The target is a GNAT family N-acetyltransferase from Limosilactobacillus: MKSTDINRVMDIWLTTNLEAHPFINPNYWYQNSSNVQNAIQQADVYCSVSANEYIQGFIGLQDNYIAGLFIAKEYQSQHLGTNLLNVAKEEHQQLVLDVYLENQRAIKFYQQNGFQITKHNSLEAEMTWLK

The starting design is an 87-residue minibinder: MKTLYELARERADEEAREYLRKGATVIRKRNAGDYLVVYVVYEEEVEEDGETYAVDTIFVLIFRLNERGEYELISEYRYELRRRRPR

The site combines a strand of the target, D44 to V49, with the neighbouring helix, L80 to E91. The binder's first strand pairs with that target strand through backbone hydrogen bonds, the face of its sheet lies against the helix, and its N-terminus meets the target loop around E53. Every structure and outcome here reflects a computational view of the interface, with nothing measured at the bench.

Round 1 makes three mutations in the binder: Y to K at position 39, E to T at position 43 and L to D at position 81. Predicted affinity falls sharply, and no reliable complex emerges. In the start, binder Y39 rests on target Y46 and V87 and hydrogen bonds to E91, binder L81 lies against target N86 and K89, and binder E43 only grazes target H79. Putting charges in place of packing side chains is probably costly, though the effects cannot be separated.

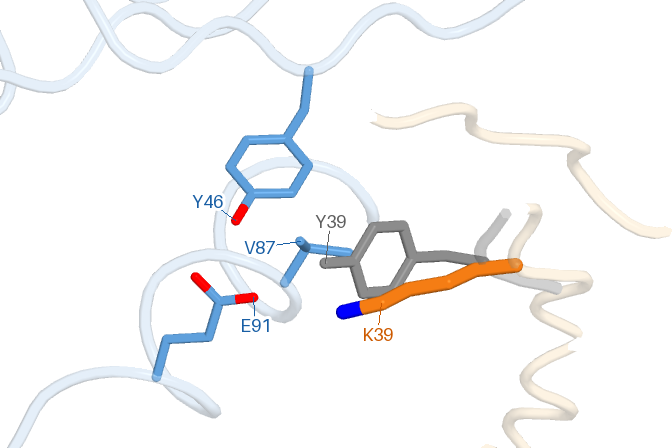
Y to K at position 39, with the old side chain gray, the new one orange and target Y46, V87 and E91 blue. In every panel, a dashed line is a polar contact in that particular model; some don't hold up in repeat predictions, and the text doesn't count them.

Round 2 changes R to L at position 30, and predicted affinity rises. Leucine keeps the arginine's backbone bond and packing with target V45 and also reaches M1 and C47, a nonpolar patch that seems to prefer a nonpolar partner. Nearby, binder R28 gains a salt bridge to target D5, and binder N31 adds hydrogen bonds to the target backbone at I40 and Q41. L30 is carried forward.

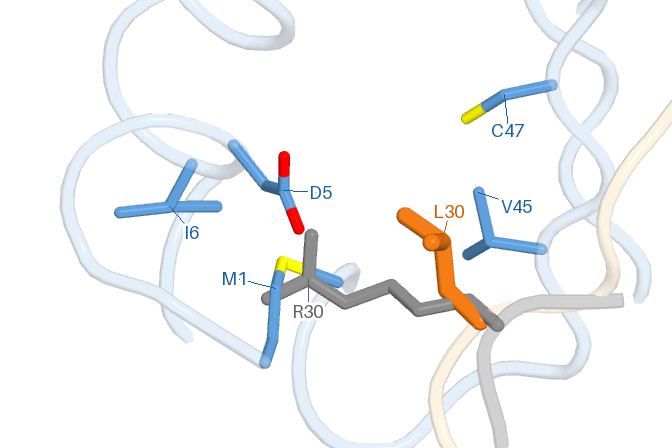
R to L at position 30, beside target M1, V45 and C47.

Round 3 combines V to W at position 26, I to Y at position 27 and L to F at position 30. The variant scores far below the best design so far and cannot be placed with confidence. Binder V26 and L30 make backbone bonds to target V49 and V45, while binder I27 fits between the target's strand and helix. Three aromatic rings may simply crowd this closely paired stretch.

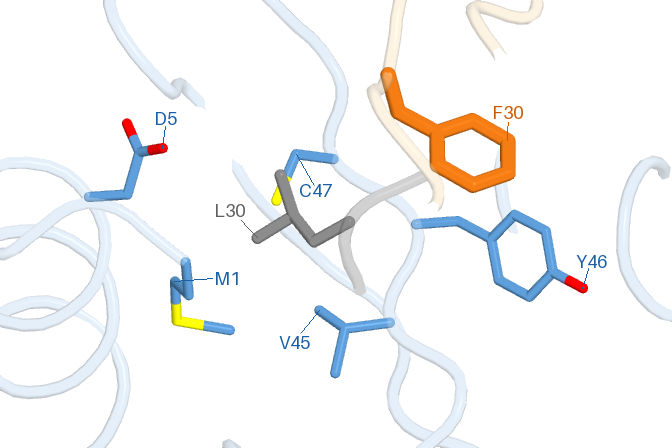
L to F at position 30, overlaid on the earlier pose near target M1, V45 and C47.

With K to E at position 29 and V to M at position 41, round 4 sees predicted affinity decrease. Glutamate still lies on target Y46, and methionine extends the valine's contact from target N83 to V87. However, binder N31 loses its bond to target Q41, and binder I58 leaves target N86. Either an acid near target D44 or extra bulk against the helix could be responsible.

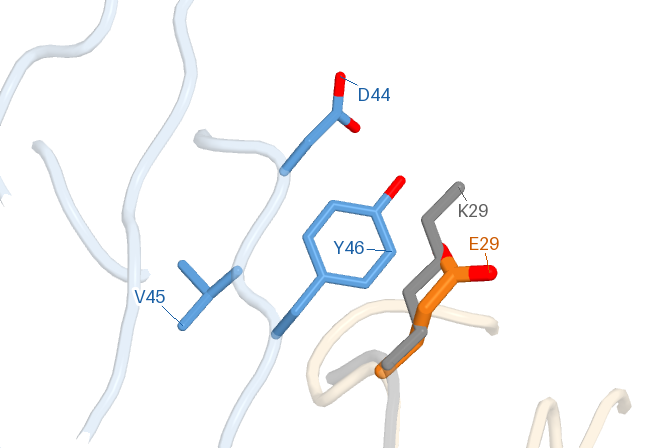
K to E at position 29, with target D44, V45 and Y46.

Round 5 pairs R to L at position 28 with E to R at position 43, and predicted affinity falls. Binder L28 retains the backbone bond to target C47 and touches V49, but cannot form the salt bridge to D5. Binder R43 trades a hydrogen bond to target H79 for glancing contacts. Both polar losses plausibly matter.

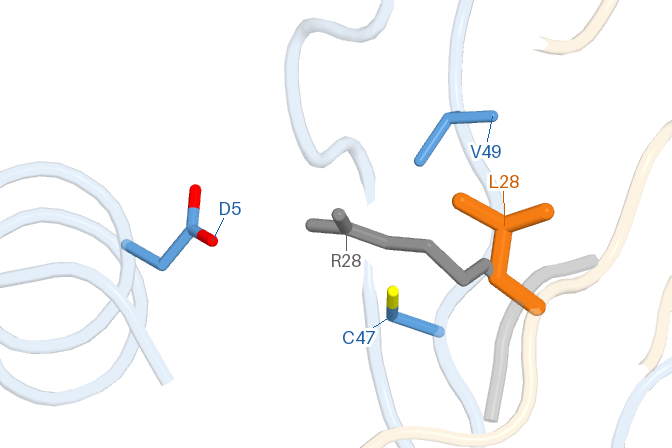
R to L at position 28, with target D5, C47 and V49.

Round 6, Y to F at position 39, leaves predicted affinity about the same, so tyrosine stays. The ring still sits on target Y46 and V87, and only the hydrogen bond to E91 disappears. The hydroxyl apparently contributes little.

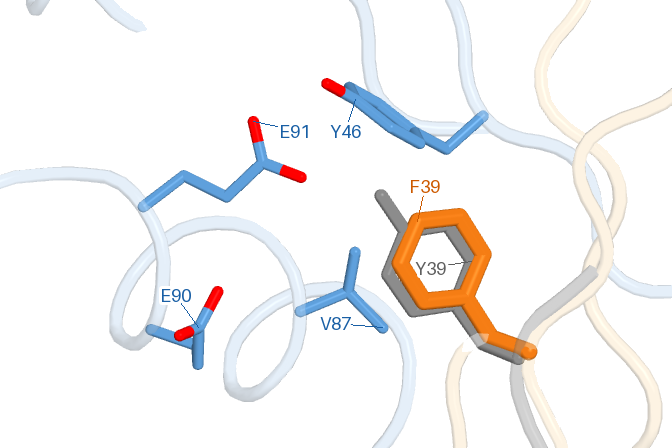
Y to F at position 39, among target Y46, V87, E90 and E91.

Round 7 introduces I to H at position 27 and K to L at position 29. Predicted affinity decreases steeply, with no dependable binding mode left to inspect. Histidine would put a polar ring where isoleucine meets target Y46, L84 and V87, and leucine would replace the long, charged side chain lying along target Y46. Either could spoil the fit.

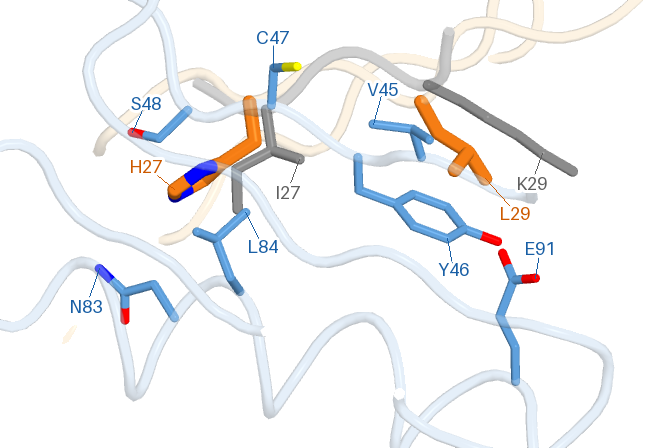
I to H at position 27 and K to L at position 29, overlaid on the earlier pose by target Y46, N83 and L84.

In round 8 the mutations are L to H at position 4, V to L at position 26 and L to W at position 30, and the result scores far below the best design so far. The original residues contact target E53, V49 and the patch around V45, respectively, but the variant's placement is uncertain. Tryptophan may be too large for that patch, although neither aromatic substitution at position 30 comes alone.

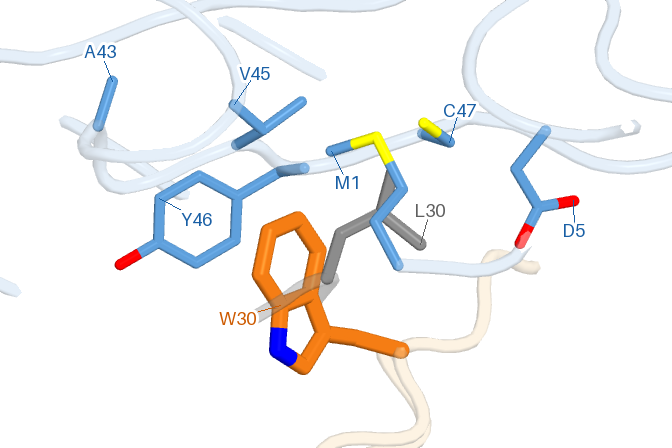
L to W at position 30, superimposed on the earlier pose with target M1, V45 and C47.

Round 9 changes only V to R at position 41, and predicted affinity falls a long way. Arginine keeps the contact with target N83 and even hydrogen bonds to it, yet binder I58 comes off target N86. The same loss accompanies methionine in round 4, suggesting that a long side chain here props the sheet away from the helix.

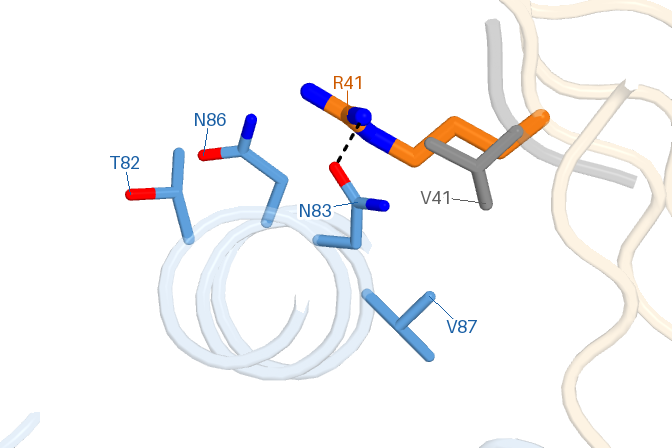
V to R at position 41, facing target T82, N83, N86 and V87.

Round 10 brings T to S at position 25, I to N at position 27 and R to F at position 28, with a large decrease in predicted affinity. Serine holds on to target N83 but loses L80. Asparagine touches only target L84 and V87, abandoning the strand, and phenylalanine exchanges the salt bridge to target D5 for packing on C47 and V49. The binder's N-terminus also releases target E53. New contacts, including a salt bridge from binder K29 to target D44, evidently fail to compensate.

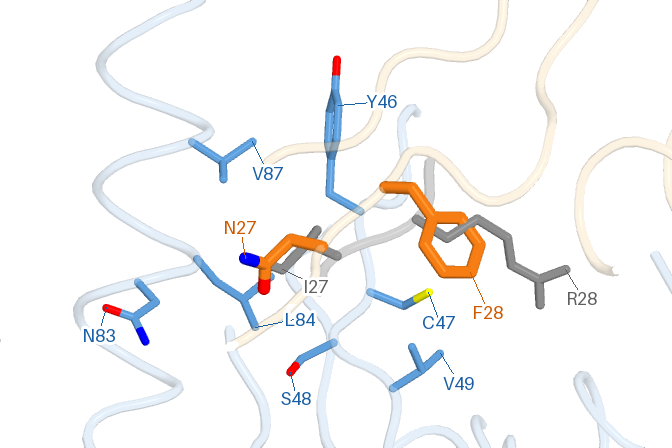
I to N at position 27 and R to F at position 28, with target Y46 through V49, L84 and V87.

Round 11 tries I to L at position 27, which scores below the best design so far. Leucine keeps most of the isoleucine's neighbours but misses target Y46. Binder V26 also stops packing against target V49, and the contacts of binder N31 shift. Since the two side chains match in size and are similarly hydrophobic, shape is the likely difference.

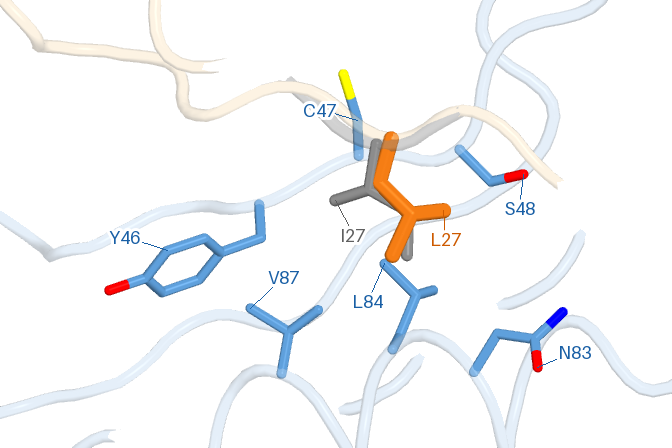
I to L at position 27, among target Y46, C47, S48, L84 and V87.

Round 12 makes I to A at position 27 and L to F at position 81, and predicted affinity decreases. Alanine merely brushes target C47, S48 and L84, probably leaving the isoleucine's space underfilled. Phenylalanine keeps target K89 while swapping N86 for E90, and its own effect is unresolved.

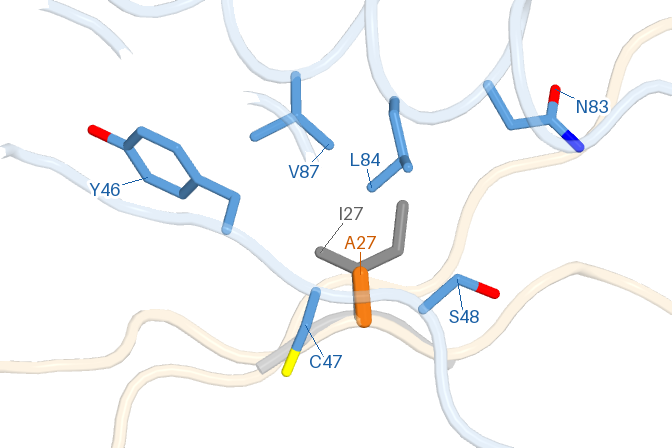
I to A at position 27, with target Y46, C47, S48 and L84.

After K to Y at position 29 in round 13, predicted affinity falls heavily. Lysine lies against target Y46, whereas the tyrosine variant finds no convincing position on the target. That contact alone does not explain so large an effect, though the lysine's flexibility or its charge near target D44 may matter.

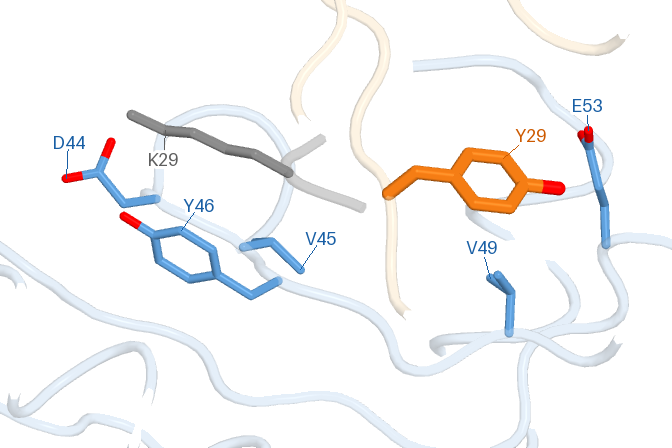
K to Y at position 29, laid onto the earlier pose beside target D44, V45 and Y46.

Round 14, V to I at position 26, scores level with the best design so far, and valine is kept. Both residues touch target V49 and make the same backbone bond to it, so the added carbon seems tolerated without being useful.

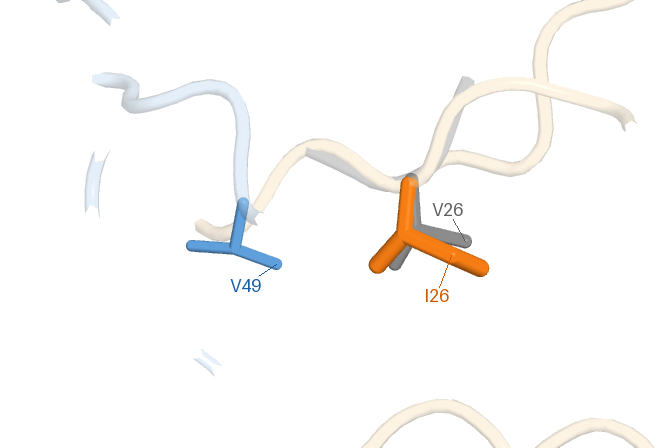
V to I at position 26, next to target V49.

Round 15 substitutes Y to F at position 5, and predicted affinity is essentially unchanged. The ring stays on target S50 and A51, while a hydrogen bond to the backbone of target V49 gives way to packing on that residue. This hydroxyl also looks dispensable, but the mutation is not adopted.

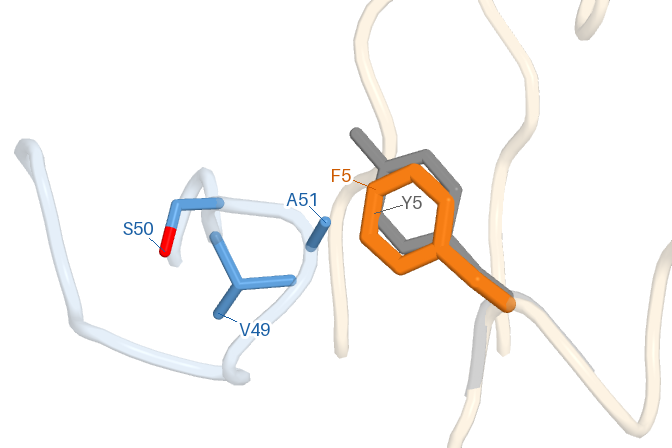
Y to F at position 5, with target V49, S50 and A51.

Round 16 combines T to L at position 3, K to Y at position 29 and N to V at position 31. Predicted affinity decreases greatly, and the modelled complex is unreliable. Binder T3 normally touches target E53, and valine lacks the amide with which binder N31 can bond to the target backbone at I40, Q41 and A43. Still, tyrosine at position 29 does comparable damage alone, so we learn little about the other two.

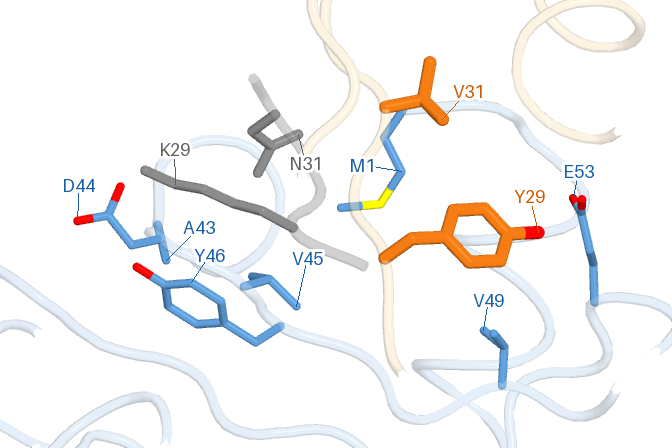
N to V at position 31 and K to Y at position 29, overlaid on the earlier pose near target A43, D44 and Y46.

Round 17 pairs L to A at position 4 with Y to R at position 77, and predicted affinity increases. Alanine gives up the leucine's packing on target E53 but keeps the backbone hydrogen bond. Neither residue at position 77 has a consistent target contact at this stage. Elsewhere, binder R28 gains a salt bridge to target E53 and binder I58 reaches target E90, while binder Y5 leaves target S50. The smaller alanine may free E53 to meet the binder's R28, but neither mutation is tested alone. Both are carried forward.

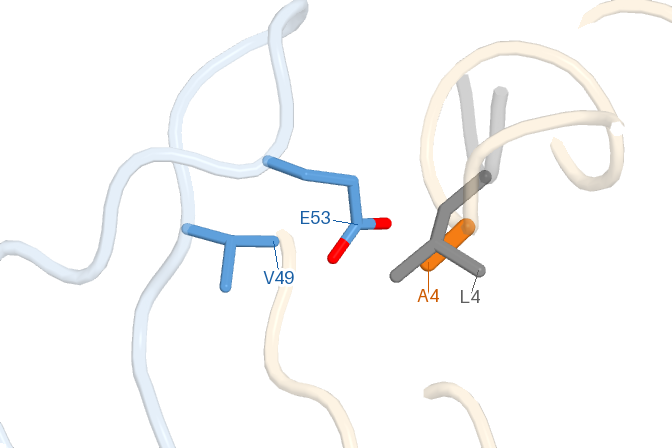
L to A at position 4, with target V49 and E53.

Round 18 makes D to S at position 13, D to A at position 56 and Y to D at position 79. It scores above the best design so far and replaces it. Position 13 has no stable contact before or after. Binder A56 still touches target N86 without the aspartate's hydrogen bond, and binder E43 now bonds to N86 instead. Binder D79 stays against target E90, an unfavorable pairing of like charges, yet binder R77 now forms salt bridges to target E90 and E91. Those gains may outweigh the repulsion, though no single mutation can take the credit.

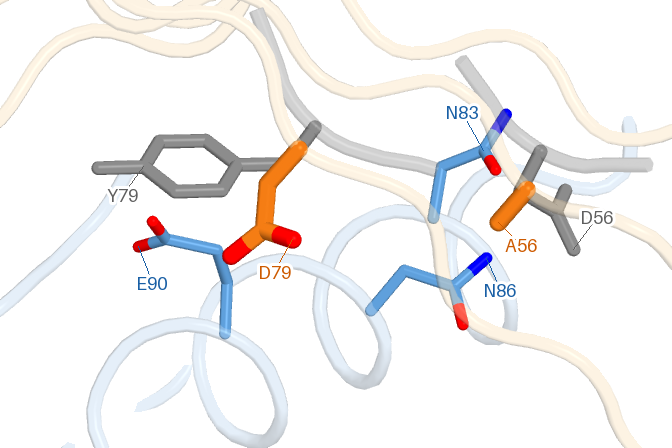
D to A at position 56 and Y to D at position 79, with target N83, N86 and E90.

The overall best is the round 18 design, which carries A4, S13, L30, A56, R77 and D79 and has a confidently modelled interface, with predicted affinity far above the start: MKTAYELARERASEEAREYLRKGATVIRKLNAGDYLVVYVVYEEEVEEDGETYAVATIFVLIFRLNERGEYELISERRDELRRRRPR

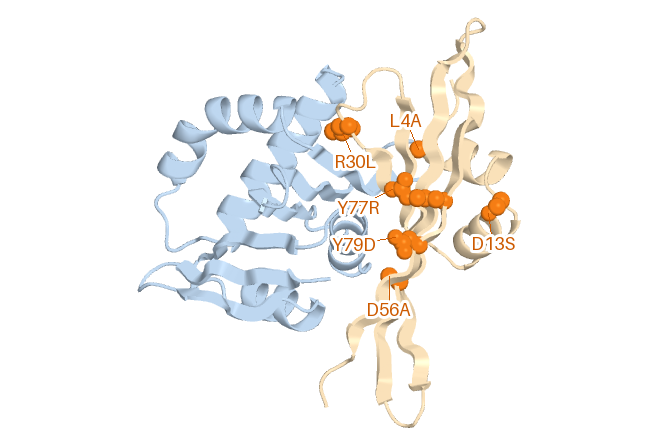
The final complex, with the target pale blue, the binder pale orange and side chains that differ from the start as orange spheres.

The predictions favor a binder that pairs its backbone with target V45, C47 and V49 and fits its side chains closely along that strand. Binder position 27 does best with isoleucine, wedged between strand and helix, where even leucine falls short. Position 30 prefers leucine to arginine against target M1, V45 and C47. Around these, the best design keeps binder R28 for target D5 and E53, binder K29 for target D44 and Y46, and binder N31 for the target backbone.

Against the helix, the predictions favor a compact valine at binder position 41 and accept either tyrosine or phenylalanine at 39. Binder T25 and L81, alanines at 4 and 56, and an arginine at 77 facing the target's E90 and E91 belong to the best combination, though the evidence comes only from grouped mutations. Conservative changes at binder positions 5 and 26 are tolerated. The clearest things to avoid are tyrosine at 29 and arginine at 41, and the combined variants also argue against polar, tiny or aromatic residues at 27, aromatics at 30 and loss of the charge at 28.